Target, an Apple domain-containing protein from Emiliania huxleyi: MELTTGFAAITVLPAGTGFCADDNGSKCKELGREFHKGDYGVARFACRQLCEAWRGCQAVELLRLHKAYTLCKVCGSAATRTNKAPANNVECLTYKD

Starting binder, a 68-residue minibinder: VDLDKKYSKKELKRILRLIKRSIKRVEREGKEKGYSKKKVKNEVASLILQGIRLAEVNGREEYLNFND

A model of the two together, with the target as the first chain:
Amino acid sequence: MELTTGFAAITVLPAGTGFCADDNGSKCKELGREFHKGDYGVARFACRQLCEAWRGCQAVELLRLHKAYTLCKVCGSAATRTNKAPANNVECLTYKD
Amino acid sequence: VDLDKKYSKKELKRILRLIKRSIKRVEREGKEKGYSKKKVKNEVASLILQGIRLAEVNGREEYLNFND
């Protein structure tokens, strides 16, 4: 049972707009994904919660595919930069350090 | 369209564009013909999931955009 303020000890910072990438340009090591119906703000929050519950998650990619649909990808590697998405519809969130 | 087939860059972009147009058509026709909001949402979701699968199989998820 995790009783710590794990959310407070894990600082989720926006890595920027685009797909998550490391210093070598290596893309997200996908651990899983979740398709969210509804508002992007709700999907973004849910995606962050999914990552916090997923062992090994270091970052998430949020692909806004439609006004009411978002794809959340859970990544096993932290992001230090982003690769720009052509449609500018991707957000990368990563844990600091 | 075969969702498990690898396509060239050009072909994939064309197919995804057709899916985007289909989504817009479903939304427009649903409003005009009074189809239930649930029926429209389910059809749009099905089209988006097909696009996601196609992009995933082709390793080109950066092409996914069904926004206006």
């Amino acid at each position: 049972m995790e009783l710590t303020t794990g959310f407070a000890a894990i600082t989720v910072l926006p890595a920027g707009t685009g797909f998550c990438a490391d210093d070598n340009g290596s893309k997200c090591k996908e651990l899983g994904r979740e398709f969210h119906k509804g508002d992007y703000g709700v999907a973004r929050f849910a995606c962050r919660q999914l990552c916090e519950a997923w062992r090994g998650c270091q970052a998430v990619e949020l692909l806004r595919l439609h006004k009411a649909y978002t794809l959340c990808k859970v990544c096993g590697s932290a992001a230090t930069r982003t690769n720009k998405a052509p449609a500018n519809n991707v957000e990368c969130l990563t844990y600091k350090d | 369209v075969d969702l498990d087939k690898k396509y060239s860059k050009k072909e994939l972009k064309r197919i995804l564009r057709l899916i985007k147009r289909s989504i817009k058509r479903v939304e427009r026709e649903g409003k005009e013909k009074g189809y239930s909001k649930k029926k429209v949402k389910n059809e749009v979701a099905s089209l988006i999931l097909q696009g996601i699968r196609l992009a995933e199989v082709n390793g080109r998820e950066e092409y996914l955009n069904f926004n206006d």

The site centres on a hydrophobic patch on the target's strands, formed by F35, L65 and Y69 with H66 alongside. The target's R33, K37 and K73 add positive charge. The starting binder lays helix 2 across the patch, reaches target H66 from helix 1, and runs its C-terminal loop along the backbone of target L65. All structures and binding effects described here are computed, and none has been measured.

The first design carries I23V, in helix 1. Relative to the starting binder, the mutation is predicted to leave the association with the target about the same. Isoleucine and valine both only graze target H66, so the missing methyl group probably has little to contribute. The starting binder remains the parent, meaning the best design so far, on which the next is built.

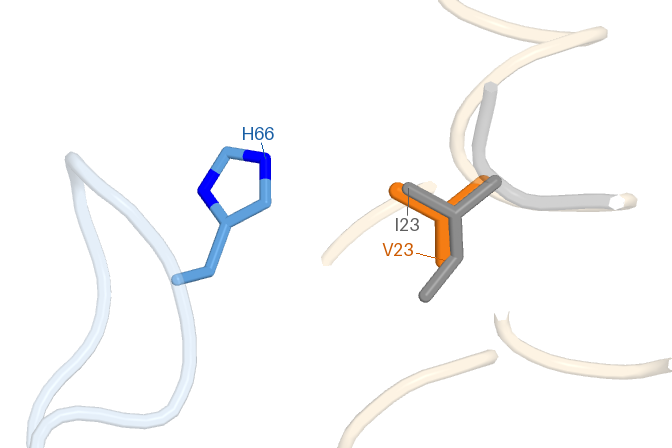
I23V beside target H66, with the old side chain in gray, the new one in orange and target residues in blue. Here and below, any dashes link polar atoms that lie close in one sampled model; some don't hold up in repeat predictions, and the text doesn't count them.

The N67D variant outperforms the parent in predicted binding. This loop residue gives up hydrogen bonds to the backbone of target R64 and K67, but keeps its backbone pairing with target L65 and its packing on target H66. Elsewhere, binder K41 gains packing on target Y69, and binder A45 on target F35 and K37. A negative charge may suit this basic stretch of the target. N67D is carried forward.

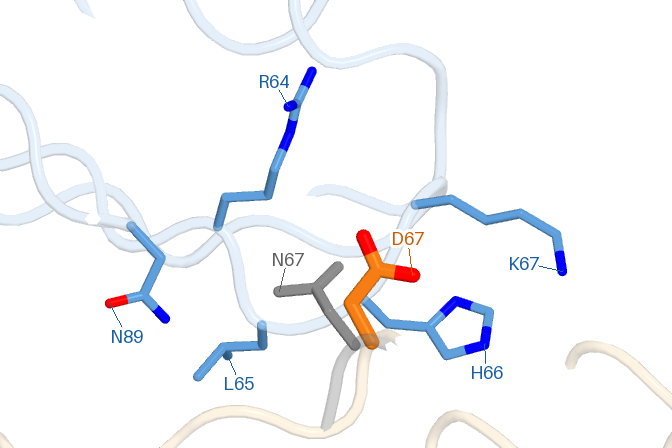
N67D among target R64, L65, H66, K67 and N89.

Our model estimates that S36A/K39E diminishes binding. Neither position, in the loop before helix 2 and in the helix itself, holds a lasting target contact before or after. The effect seems indirect, since binder K41 loses its packing on target K37 and Y69, and binder A45 comes away from target K37.

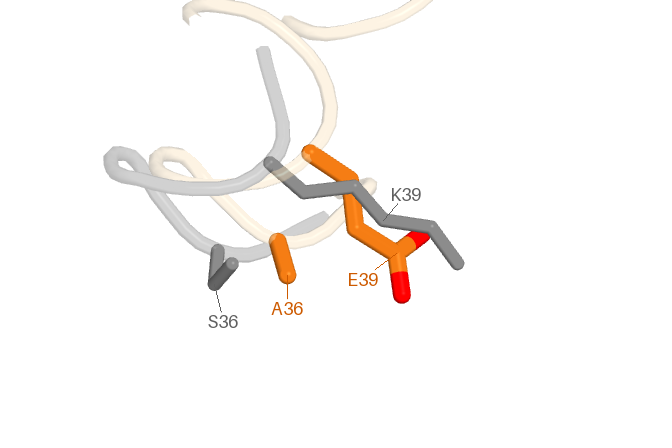
S36A/K39E, with no target residue near enough to show.

In simulations of the complex, the N65E/F66Y variant is predicted to bind far less favorably than the parent. In the parent's C-terminal loop, N65 rests on target A87, while F66 both packs against target L65 and pairs with its backbone. The variant cannot be placed reliably, so its contacts are unknown. Added charge and polarity may disturb this close fit.

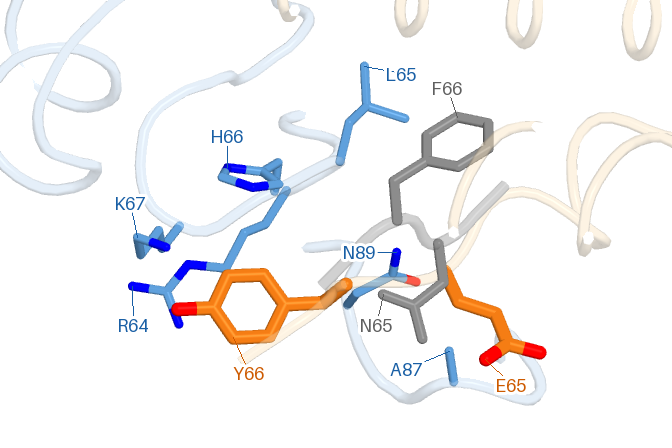
N65E/F66Y laid onto the parent's pose, near target L65, H66, A87 and N89.

Relative to the parent, N42D/D67N is predicted to weaken the association. In helix 2, residue 42 goes from hydrogen bonding with target K37 to hardly reaching it. Binder N67 recovers its original hydrogen bonds, but helix 2 loses packing on target F35, K37 and Y69. Undoing N67D could account for the decline, though the two mutations are not separated here.

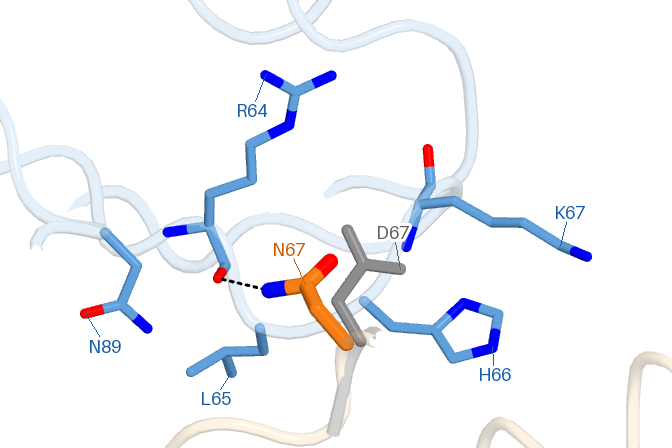
D67N among target R64, L65, H66, K67 and N89.

With S36A alone, modelled binding underperforms the parent. Neither serine nor alanine engages the target, so the contacts offer no explanation. Serine just ahead of a helix often caps it with its hydroxyl, and S36 may steady helix 2 in that way.

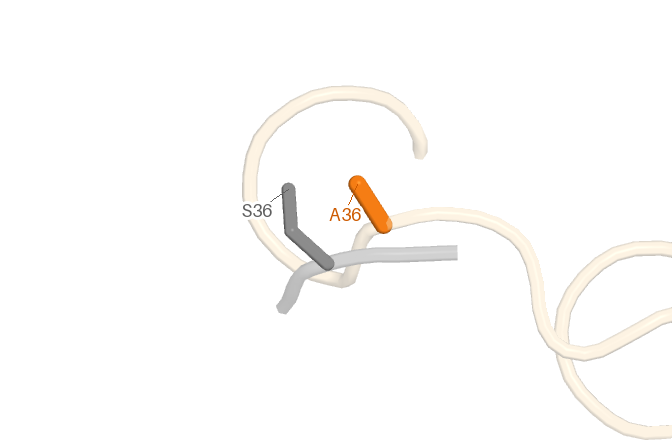
S36A, with no target residue in range.

Our model estimates that N42D/I52V greatly boosts binding. Binder D42 turns the hydrogen bond with target K37 into a salt bridge. Further along helix 2, V52 touches only target L65, where isoleucine also met target F35 and L71. Binder I23, E27 and F66 gain contacts with target H66, while binder E61 loses its salt bridge to target K73. The smaller valine may let the binder settle better, but it is not tested alone. Both mutations are carried forward.

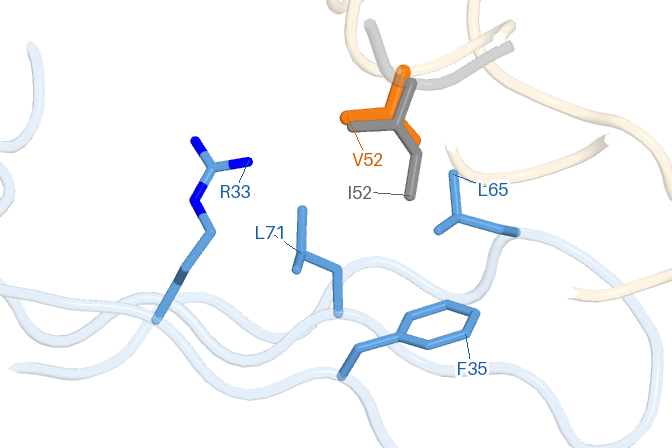
I52V facing target R33, F35, L65 and L71.

In simulations, the D42E/E62S variant shows far less favorable predicted binding than the parent. The parent's D42 pairs with target K37, and its loop residue E62 lies against target P86. No dependable arrangement emerges for the variant, so it is unclear whether the longer acid at 42, the shorter side chain at 62 or both are responsible.

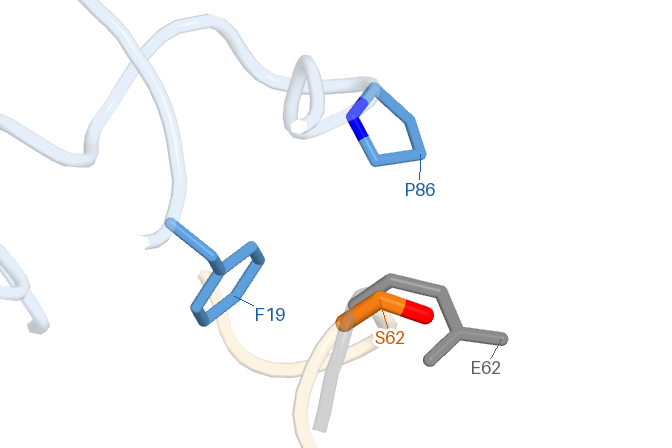
E62S beside target F19 and P86.

Relative to the parent, L49F is expected to weaken the association sharply. Both side chains sit against target F35, but with phenylalanine, binder I23 and E27 lose packing on target H66, and binder K41 on target Y69. Binder E61 regains target K73 while also nearing the like charge of the target's own E61. The bulkier ring probably shifts helix 2 on the patch.

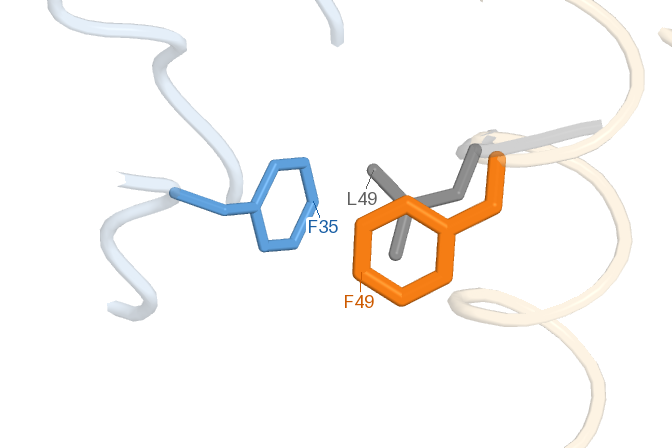
L49F against target F35.

The L18E/Y35K variant's computed binding outperforms the parent's. These positions, in helix 1 and the following loop, make no consistent target contact in either form. Binder E62 gains packing on target F19 and binder D67 on target K67, while the contacts with target H66 that came with N42D/I52V disappear. That exchange does not clearly explain the gain. Both mutations join the parent.

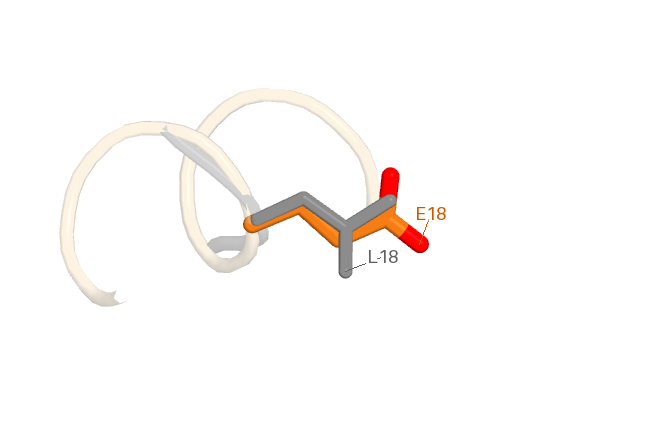
L18E, with no target residue close enough to draw.

Our model estimates that D67N does not appreciably change binding. Asparagine trades packing on target K67 for hydrogen bonds to the backbone of target R64 and K67, and the backbone pairing with target L65 persists. Aspartate's earlier advantage therefore seems to depend on the rest of the binder. The parent keeps D67.

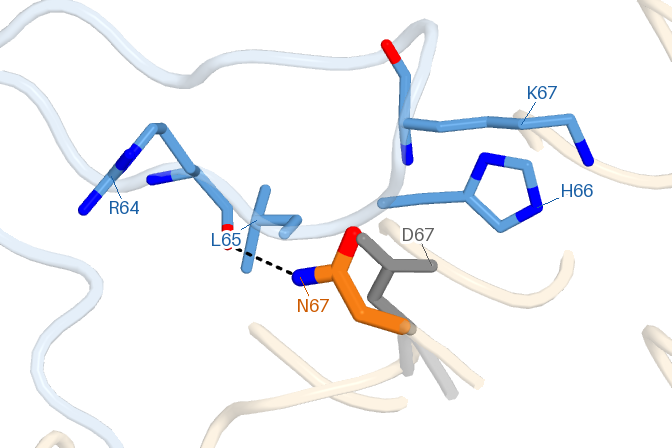
D67N alongside target R64, L65, H66 and K67.

In simulations of the complex, the D42N variant is predicted to bind about as favorably as the parent. The salt bridge to target K37 reverts to a hydrogen bond, which appears to be enough. This hints that I52V mattered more in N42D/I52V, although the parent has changed since then. D42 stays.

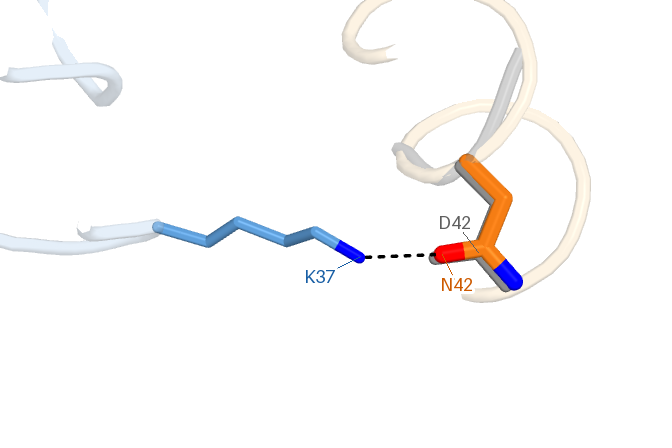
D42N next to target K37.

Relative to the parent, V44M/A45W weakens the predicted association. In helix 2, V44 packs against target Y69, whereas methionine only brushes target H66. Tryptophan keeps alanine's contacts with target F35 and Y69 and adds target K37, but binder D42 loses its salt bridge and binder I48 leaves target F35. Binder E27 also switches from target H66 to target K67. The larger pair seems to crowd a surface that small residues already fit.

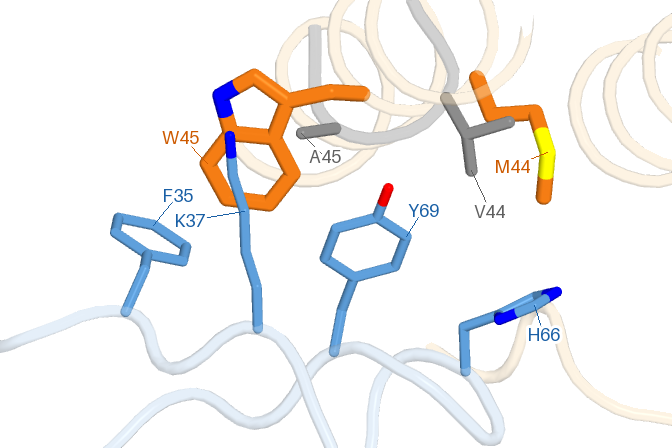
V44M/A45W among target F35, K37, H66 and Y69.

The E27N/E62V variant underperforms the parent in modelled binding. Binder E27 hydrogen bonds to target H66, which the shorter asparagine scarcely reaches. At position 62, valine keeps target P86 but loses target F19. Glutamate's length plausibly helps in both places, and either mutation could cause the drop.

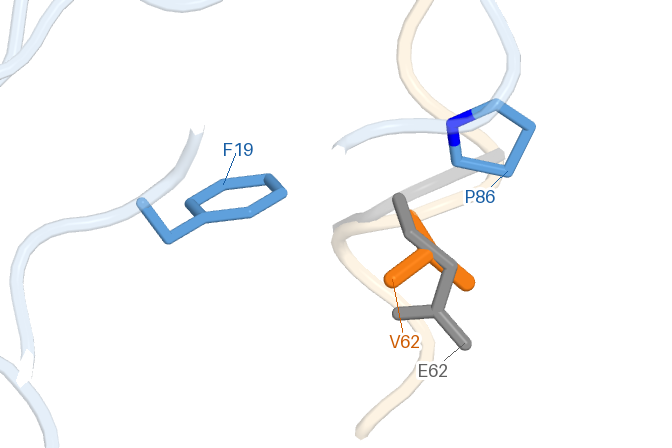
E62V near target F19 and P86.

Our model estimates that E56Y/E61L diminishes binding. In helix 2, E56 forms salt bridges with target R33 and K73, despite lying near the acidic target E30. Tyrosine instead hydrogen bonds to that E30 and packs against it and target R33 and L71. In the loop, leucine at 61 retains target F19 and adds target L63. The extra packing apparently fails to repay the lost charge pairs.

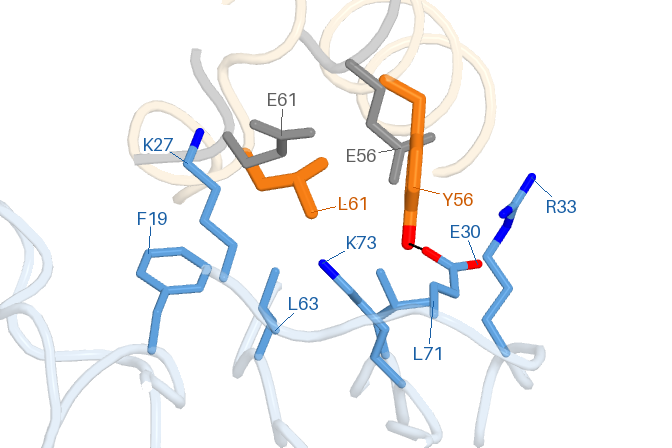
E56Y/E61L with target F19, E30, R33, L63, L71 and K73.

In simulations, the L16I/E56Y variant is predicted to bind less favorably than the parent. Residue 16, in helix 1, has no stable target contact either way. Binder Y56 lies against target R33 and L71, again without the salt bridges. Their loss is the likeliest shared cause in the two E56Y designs, though each carries a second mutation.

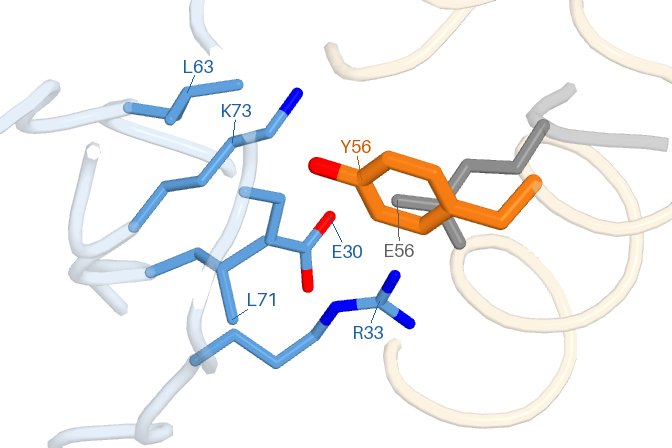
E56Y among target E30, R33, L63, L71 and K73.

Relative to the parent, V44I/L64F is predicted to weaken the association greatly. The parent's V44 rests on target Y69, and its loop residue L64 nestles against target L63 and L65 while its backbone hydrogen bonds to target N89. The variant has no trustworthy placement from which to read contacts. Both mutations add bulk, and either may overfill its space.

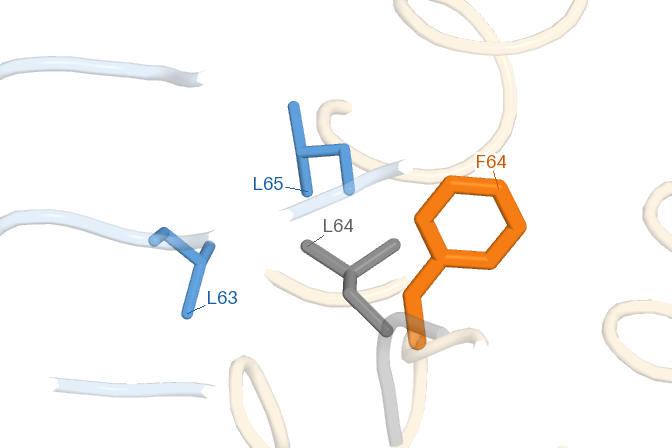
L64F against target L63 and L65.

The best design overall carries L18E/Y35K/N42D/I52V/N67D. It is predicted to bind far better than the starting binder, with a confidently modelled interface.

Final binder: VDLDKKYSKKELKRILREIKRSIKRVEREGKEKGKSKKKVKDEVASLILQGVRLAEVNGREEYLNFDD

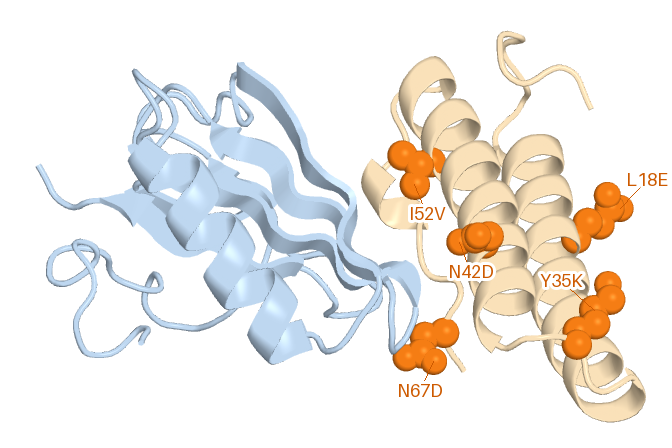
The final complex, with the target in pale blue, the binder in pale orange and the side chains that differ from the start as orange spheres.

Against this target, the predictions favor a helix with a compact, aliphatic face. Binder V44, A45, I48, L49 and V52 together cover target F35, L65 and Y69. Around that core they favor polar partners: glutamate at 56 for target R33 and K73, aspartate or asparagine at 42 for target K37, and probably glutamate at 27 for target H66.

The binder's C-terminal loop supplies the rest of the interface. E62 reaches target F19 and P86, L64 fits against target L63 and L65, and F66 and residue 67 pair with the backbone of target L65. Aspartate at 67 does at least as well as asparagine. Away from the interface, the predictions favor keeping binder S36 and the L18E/Y35K pair.

They disfavor extra bulk on the packing surface, most clearly phenylalanine at 49 and, from paired mutations only, larger residues at 44, 45 and 64. On similarly paired evidence, they argue against trading the charge at 56 for an aromatic ring, shortening residue 62, or making 65 and 66 more polar.